Interface mutations in an antibody Fv against a bacterial primase/polymerase domain

An aspartate in a loop of the target stood out in the modelled binding site, held by a lysine, an arginine and a tyrosine of the antibody light chain. Nearby lay a largely hydrophobic surface covered by the heavy chain. The target was a bacterial DNA primase/polymerase bifunctional N-terminal domain-containing protein. All structures and binding effects were computed rather than measured, and may be mistaken.

Target sequence: MKSFLLNRNNKPIVLWGLIPQGTFFEGKIPEDYRLAVAPSSNMIVIDVDVKDNKNGFNHIPEPLLIELNNTFNYQTKSGGRHYWLVYTGDKTLLNRATKYGIDLRIGHKGNNCGGYVKYYHDKDIRECIHLINDSSSQLNKWIETLFT

Starting Fv: VH: DVQLQESGPSLVKPSQTLSLTCSVTGDTDNLLYYSWIRKFPGNRLEYMGYVFFFGLRFYNPSLKSRISITRDTSKNQYYLDLNSVTTEDTATYYCANNQNGYWGQGTLVTVSA VL: DIVLTQSPATLSVTPGNSVSLSCRASQSVGRKLHWYQQKSHESPRLLIKYISRSASGIPSRFSGSGSGTDFTLSINSVETEDFGMYFCQQFYQALQTFGGGTKLEIK

The predicted pose of the binder on its target:
């Protein structure tokens, strides 16, 4: 896992793919800048968006959404959610967006630097009581359908 | 692999602060939280709290404001401070990432006059 | 607090026979239940994750089942190395809790 800053245009201020794992931004976050966090190598973030006529929640089967709500998660500024998981499947996943408002961010693995999410460094995240869980076999099948 | 090791005093007097260190070695990239768990005489396990990667902390309410769990990421060390101990705090103390099954060997701490 | 009640407190078994250990939660814990083994003077050993998933390196004679509030650890054909304490643990809430344990002993 690593962290770095995004500027006011949501662009990394450094070549973040070159930052070693375990490197974290420390200090004050400048006004209108944001912290970005790239997952650890065995972790993924499912980014569900509810913006621009997209509602990613409409594309998640209810049993899987129940599982997602029981891992580390928080609301995004636009009303979507980030769901953090340890991926326990054996497929090579793609770090990509979908047209359904569900995006996947993967950890750095081999030659693939993966992705990152905006991390909201405020009090709203303190309300999540869940640590990061392993993904179930059913959740893995759904993830693999969308991101392989 | 990952190894956790507790260190600190084995004997503490009542009203003092119990301070323990957890030293972690190995591939820790996928270990984002560390817990303190204690086992009382009679085999009762109690979850004391954790420190999570994003600076999030959780403390067992039964320990009120007596507990502090902190970290030094540069040393890969995690610390337990338990203030104002009594003989009821006599236990074996473990540091753990228990969700992934990583536990230290445990350290027995006796609180007595 | 979520209370986990394990029964029986002690279970005597002849090696080769099968046993089931019960864990009951005071409220639903979803999937967030683990099983541990702890032998004398050893650290807890993770056996079963998320009700029914074997941890790495755990013999196939150990299996878990259940849902919601009622959970079972099964040991098929108990071996002599299986004697010791068994604990269930929930992590549905931030305050994780453990059962009181079941002692598995030779009959």
């Amino acid at each position: 896992m690593k962290s770095f800053l995004l500027n006011r245009n949501n662009k990394p201020i450094v070549l973040w793919g070159l930052i070693p794992q375990g490197t974290f931004f420390e200090g004050k976050i400048p006004e209108d800048y944001r912290l970005a966090v790239a997952p650890s190598s065995n972790m993924i973030v499912i980014d569900v968006d509810v913006k621009d006529n997209k509602n990613g929640f409409n594309h998640i089967p209810e049993p899987l959404l129940i599982e997602l709500n029981n891992t580390f998660n928080y609301q995004t500024k636009s009303g979507g959610r980030h769901y953090w998981l340890v991926y326990t499947g054996d497929k090579t996943l793609l770090n990509r967006a979908t047209k359904y408002g569900i995006d996947l961010r993967i950890g750095h693995k081999g030659n693939n630097c993966g992705g990152y999410v905006k991390y909201y460094h405020d009090k709203d995240i303190r309300e999540c009581i869940h640590l990061i869980n392993d993904s179930s076999s059913q959740l893995n099948k759904w993830i693999e359908t969308l991101f392989t | 692999d990952v190894q956790l090791q507790e260190s600190g005093p084995s004997l503490v007097k009542p009203s003092q602060t119990l301070s323990l260190t957890c030293s972690v070695t190995g591939d820790t990239d996928n270990l984002l939280y560390y817990s303190w768990i204690r086992k009382f005489p009679g085999n009762r396990l109690e979850y004391m709290g954790y420190v999570f990667f994003f600076g999030l902390r959780f403390y067992n309410p039964s320990l009120k404001s007596r507990i502090s769990i902190t970290r030094d990421t540069s040393k890969n060390q995690y610390y337990l401070d338990l203030n104002s101990v009594t003989t009821e705090d006599t236990a074996t103390y473990y540091c753990a990432n228990n969700q992934n099954g990583y536990w230290g060997q445990g350290t027995l701490v006796t609180v007595s006059a | 607090d979520i209370v986990l009640t394990q029964s029986p407190a002690t279970l005597s078994v002849t090696p080769g026979n099968s046993v089931s250990l019960s864990c009951r939660a005071s409220q639903s814990v979803g999937r967030k239940l683990h099983w541990y083994q702890q032998k004398s003077h050893e650290s807890p050993r993770l056996l079963i994750k998320y009700i029914s998933r074997s941890a790495s390196g755990i013999p196939s004679r150990f299996s878990g089942s259940g849902s919601g509030t009622d959970f079972t650890l099964s040991i098929n054909s108990v071996e002599t190395e299986d004697f010791g304490m068994y604990f269930c643990q929930q992590f549905y809430q931030a305050l994780q809790t453990f059962g009181g344990g079941t002692k598995l002993e030779i009959k």

Binder residues are marked HC (heavy chain) or LC (light chain), and unmarked residues belong to the target. Numbering is sequential along each chain. Initially, LC K49, LC Y50 and LC R53 surrounded the aspartate, D134, while HC Y33, HC Y50 and HC F52 gathered around L131. Each design was built on and compared with the reference, the best design up to that point.

(1) HC L56R gave a better predicted binder and became the reference. The CDR-H2 leucine had rested against F72 and R126, whereas arginine formed a hydrogen bond to the backbone of C128. A long hydrogen-bond donor may have suited this edge of the hydrophobic surface, where target backbone was within reach.

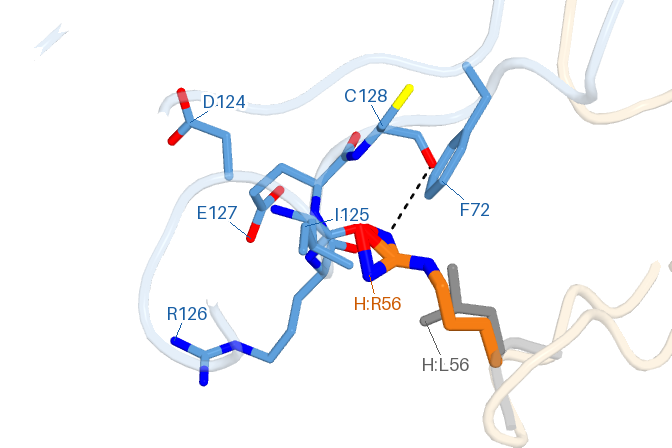
HC L56R near F72, R126 and C128, with the old side chain in gray, the new one in orange and target residues in blue. In every panel, a dashed line is a polar contact in that particular model; the text counts only contacts that most of the models share.

(2) With HC F54L + LC K32L the modelled interface improved, and both mutations were carried forward. HC F54 had contacted S3, L35, V37 and Y119, of which leucine kept only Y119. LC L32 gave up the lysine's hydrogen bonds to N70 and H130. New ones appeared elsewhere, from HC Y33 to the I132 backbone and from HC Q99 and LC Y50 to N133. Smaller side chains perhaps let the binder settle against this loop, although neither mutation was tested alone.

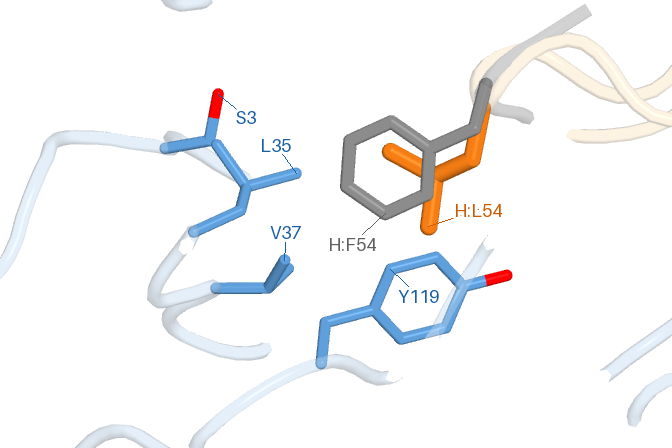
HC F54L with S3, L35, V37 and Y119.

(3) HC L54P + LC Q96D was predicted to be severely damaging. HC L54 had lain against Y119 and LC Q96 had grazed L131, but the mutant could not be placed reliably on the target. Proline may have distorted CDR-H2, or aspartate may have brought a charge too near a hydrophobic surface.

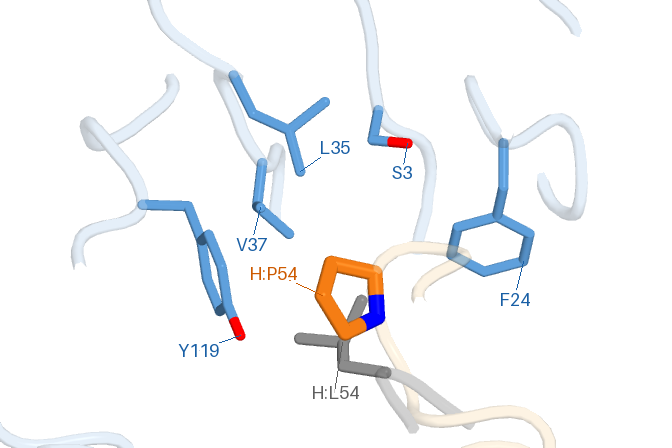
HC L54P with F24, L35, V37 and Y119.

(4) HC F52M + LC Y50N scored far below the reference. Methionine preserved the contact with F72. Asparagine, however, only skimmed D134, where the tyrosine had lain along N133 and D134 and hydrogen-bonded to both. Its shorter reach was a plausible cause, though losing the HC F52 ring could also have mattered.

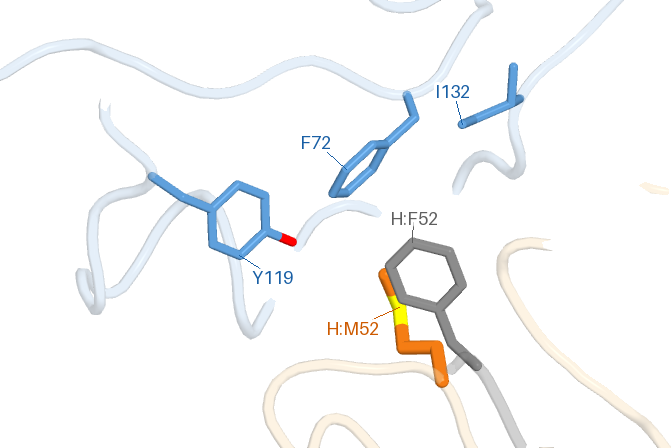
HC F52M beside F72, Y119 and I132.

(5) LC Y92L + LC A94R was predicted to be tolerated, without benefit, and was not retained. LC L92 kept the backbone hydrogen bond to H130 but lost the ring's packing. LC R94 gained a salt bridge with E127 and closer contact with I129. These gains and losses may have cancelled.

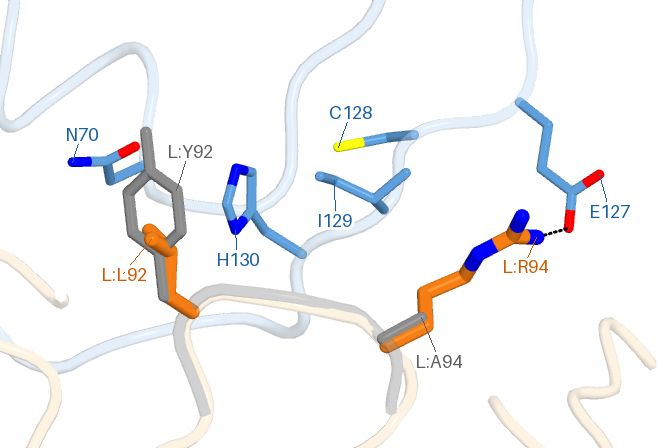
LC Y92L + LC A94R with E127, I129 and H130.

(6) The modelled interface deteriorated sharply with HC Y50M + LC Y50F. Methionine lost the contact with L131, while phenylalanine stayed against N133 and D134 but lacked the hydroxyl to hydrogen-bond with them. The binder shifted, and other hydrogen bonds to this loop disappeared. Either tyrosine, or both, may have held the binder in position.

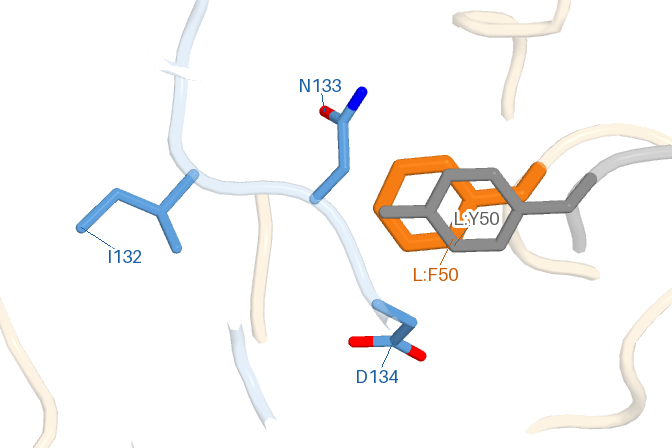
LC Y50F alongside I132, N133 and D134.

(7) HC N30S + HC R56F yielded a poorer predicted binder. Serine lost the asparagine's hydrogen bond to N42, and phenylalanine exchanged the bond to the C128 backbone for contact with F72 and I125. The added hydrophobic contact apparently did not compensate for the polar losses.

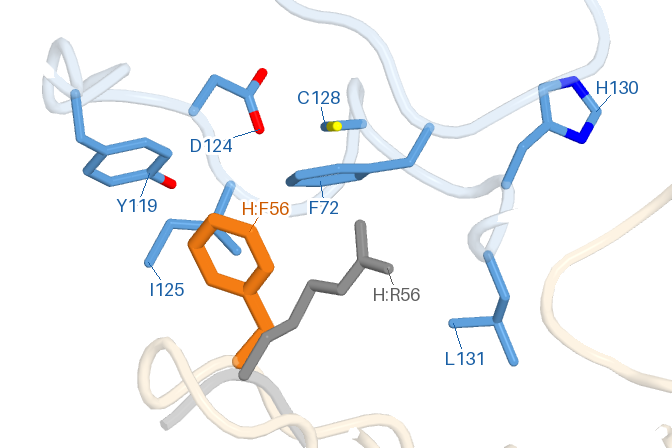
HC R56F with F72, I125 and C128.

(8) LC A94R alone scored level with the reference, which stayed in place. Alanine had only brushed I129, whereas arginine leaned on it and hydrogen-bonded to the backbone of E127 and C128. HC Y33 meanwhile lost its bond to I132, possibly offsetting the gain.

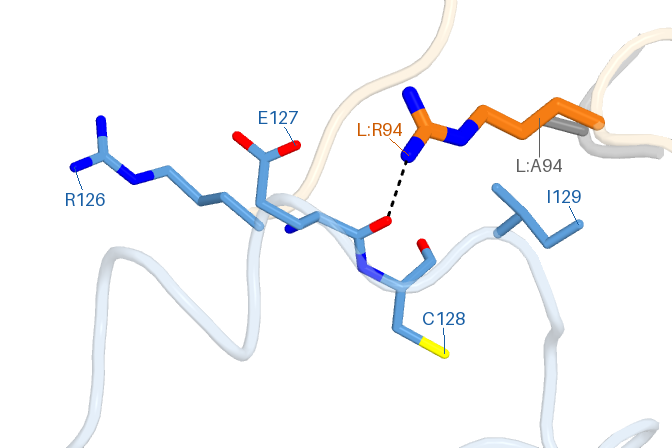
LC A94R beside R126, E127, C128 and I129.

(9) HC R56L + LC R31M was expected to reduce affinity. Leucine met F72 and I125 instead of bonding to C128. Methionine made no lasting contact, forfeiting the salt bridge from LC R31 to E67 and its hydrogen bond to the D134 backbone. Neither nonpolar side chain could replace those interactions, but their separate costs were unresolved.

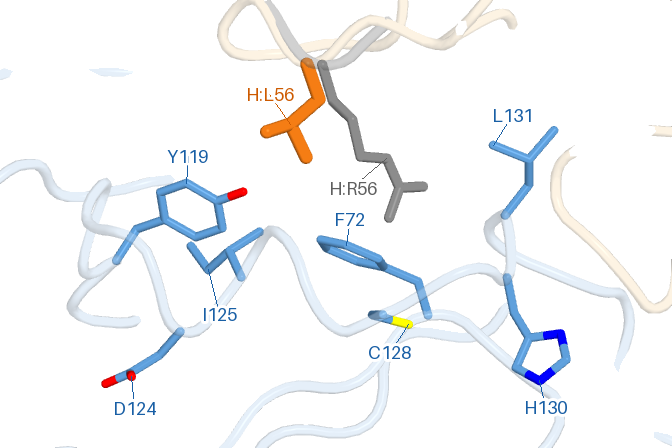
HC R56L with F72, I125 and C128.

(10) HC L32V + LC A94R was predicted to be advantageous, and the pair entered the reference. Valine in CDR-H1 kept M1 and M43 but no longer reached I132, while nearby HC N30 gained hydrogen bonds to S41 and HC D29 met Q21. LC R94 contacted I129 and bonded to the R126 backbone. Since that arginine alone had been neutral, the gain probably required valine, which may have let CDR-H1 sit closer.

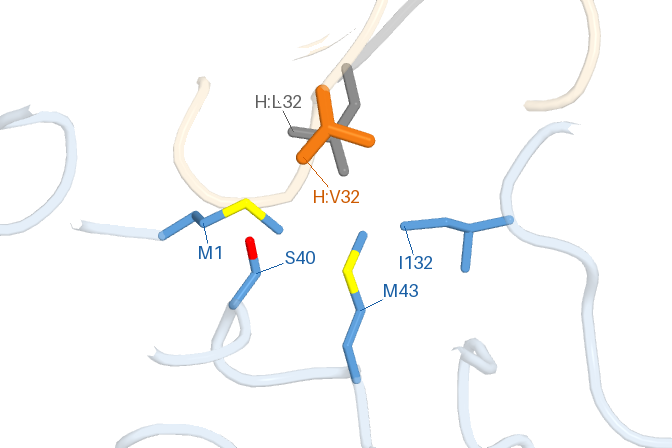
HC L32V among M1, S40, M43 and I132.

(11) HC L54F + LC R94Q left predicted binding about the same and was set aside. Phenylalanine kept Y119 and traded F24 and L35 for V37, so this patch seemed to accept either hydrophobic residue. Glutamine retained I129 without the bond to R126, suggesting that bond was dispensable.

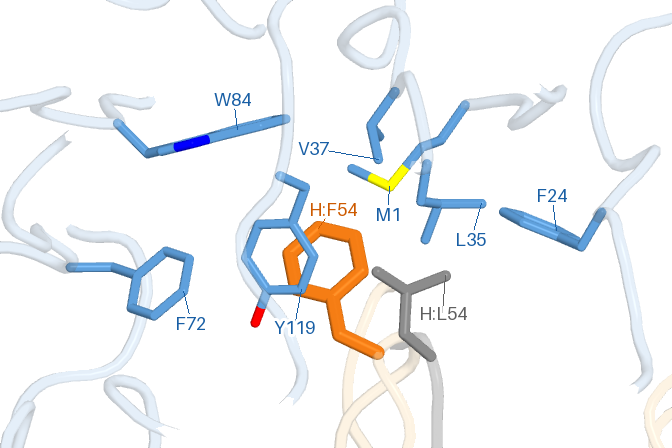
HC L54F with F24, L35, V37 and Y119.

(12) LC Y92L was a comparable predicted binder and was not adopted. The hydrogen bond to H130 persisted because it came from the binder's backbone, which probably explained why the aromatic ring was unnecessary.

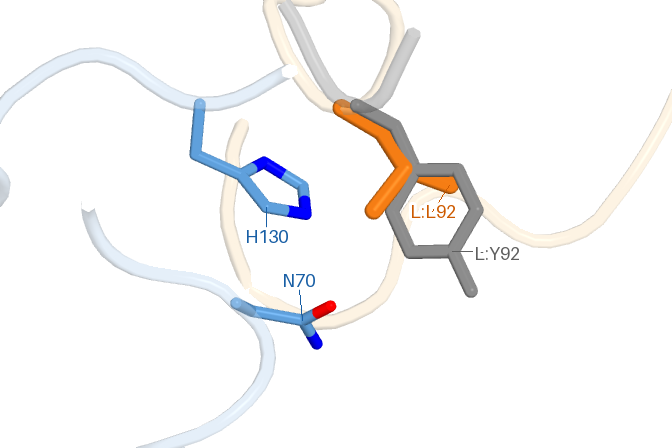
LC Y92L beside N70 and H130.

(13) LC L32N was expected to leave affinity essentially unchanged, and the reference stood. Leucine had made only glancing contact with N70, H130 and N133, whereas asparagine hydrogen-bonded to N133. Heavy-chain contacts were both gained and lost, and the new bond brought no net advantage.

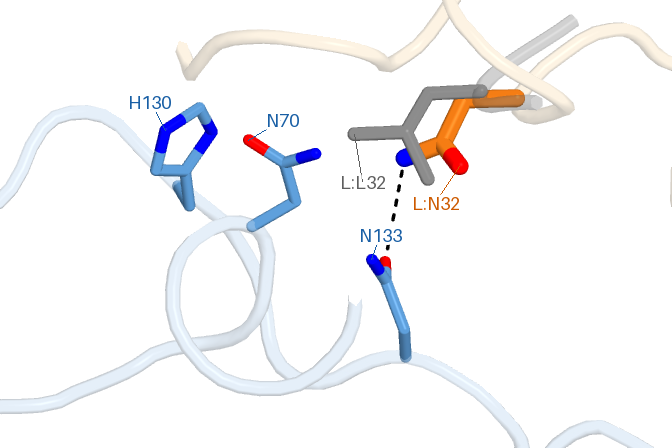
LC L32N with N70, H130 and N133.

(14) LC L95H scored alongside the reference and was not kept. Neither residue engaged the target consistently, in keeping with a position that contributed little to the interface.

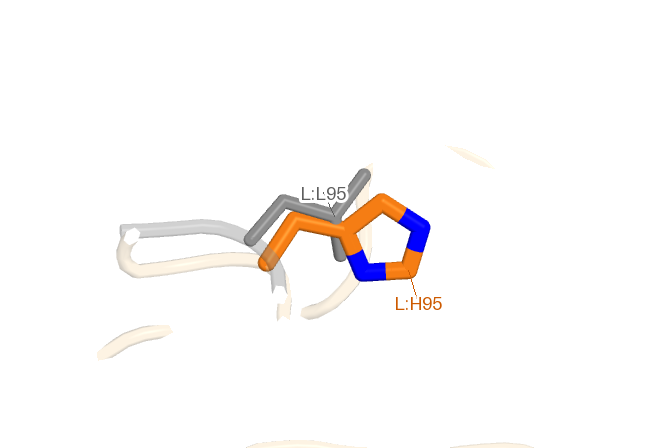
LC L95H, with no target residue near enough to be drawn.

(15) HC F53M + LC R31H was predicted to be tolerated but did not displace the reference. Methionine contacted F24 in place of M1, F72 and Y119, and histidine lost the arginine's links to E67 and D134. Renewed bonding between HC Y33 and I132 may have compensated. The E67 salt bridge was evidently not essential in this setting.

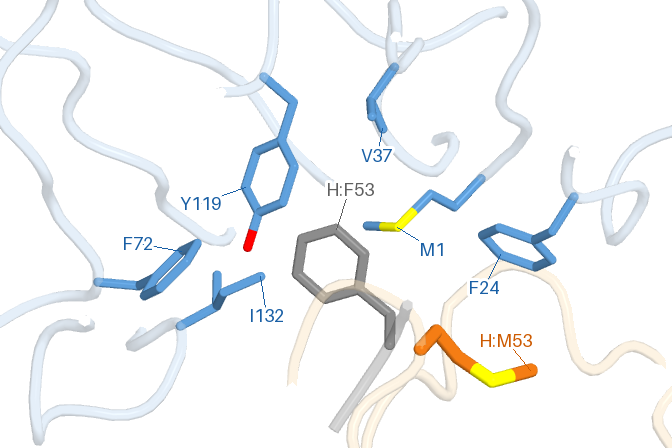
HC F53M among M1, F24, F72 and Y119.

(16) With HC L54F + HC R56L the modelled interface neither improved nor deteriorated, and the reference was retained. Phenylalanine kept Y119 and exchanged F24 and L35 for V37 and I125, while leucine met F72 and R126. In this reference HC R56 lay against H121 rather than bonding to C128, which may have made it easier to replace.

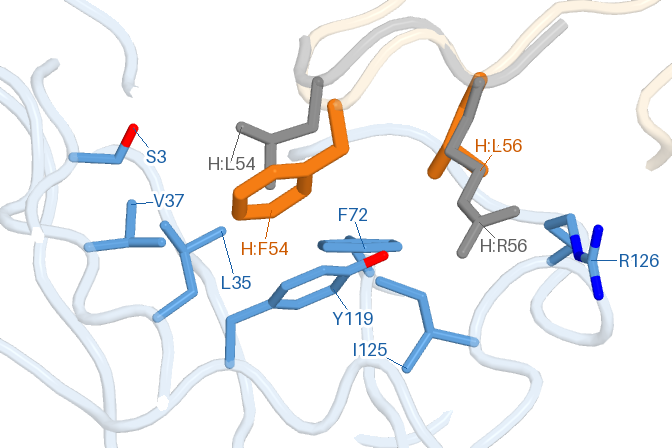
HC L54F + HC R56L with V37, F72, Y119, I125 and R126.

Design 10 was the best overall, and a far better predicted binder than the starting Fv. It carried HC L32V + HC F54L + HC L56R + LC K32L + LC A94R, and its interface was modelled with confidence.

Final Fv: VH: DVQLQESGPSLVKPSQTLSLTCSVTGDTDNLVYYSWIRKFPGNRLEYMGYVFFLGRRFYNPSLKSRISITRDTSKNQYYLDLNSVTTEDTATYYCANNQNGYWGQGTLVTVSA VL: DIVLTQSPATLSVTPGNSVSLSCRASQSVGRLLHWYQQKSHESPRLLIKYISRSASGIPSRFSGSGSGTDFTLSINSVETEDFGMYFCQQFYQRLQTFGGGTKLEIK

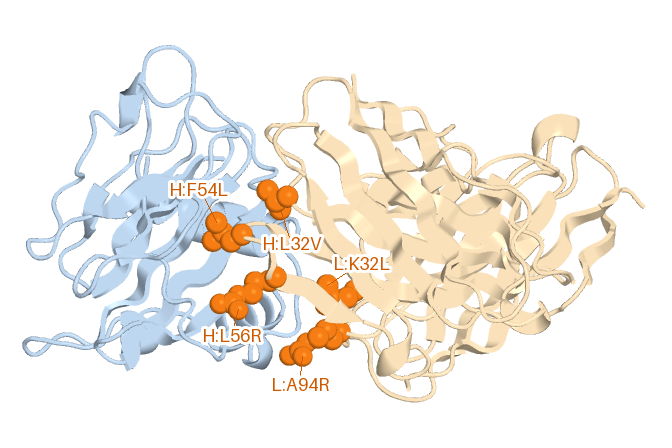
The final complex, with the target in pale blue, the binder in pale orange and side chains that differ from the start as orange spheres.

The predictions favored a binder that gripped the target loop from L131 to D134. This meant aromatic residues at HC 33, HC 50 and HC 52 around L131, a tyrosine at LC 50 bonding to N133 and D134, and positive charges at LC 49 and LC 53. HC 33, LC 49 and LC 53 were never varied, so their roles rested on contacts alone. Elsewhere, the favored combination placed polar residues at HC 29 and HC 30 against S40 to N42, a compact valine at HC 32, and leucine or phenylalanine at HC 54 against Y119. Arginine at HC 56 appeared useful when it reached the C128 backbone, whereas LC 32, LC 92, LC 94 and LC 95 accepted alternatives. The predictions argued most strongly against replacing HC Y50, HC F52 or LC Y50, and against proline at HC 54 or aspartate at LC 96, although each of these warnings came from paired mutations.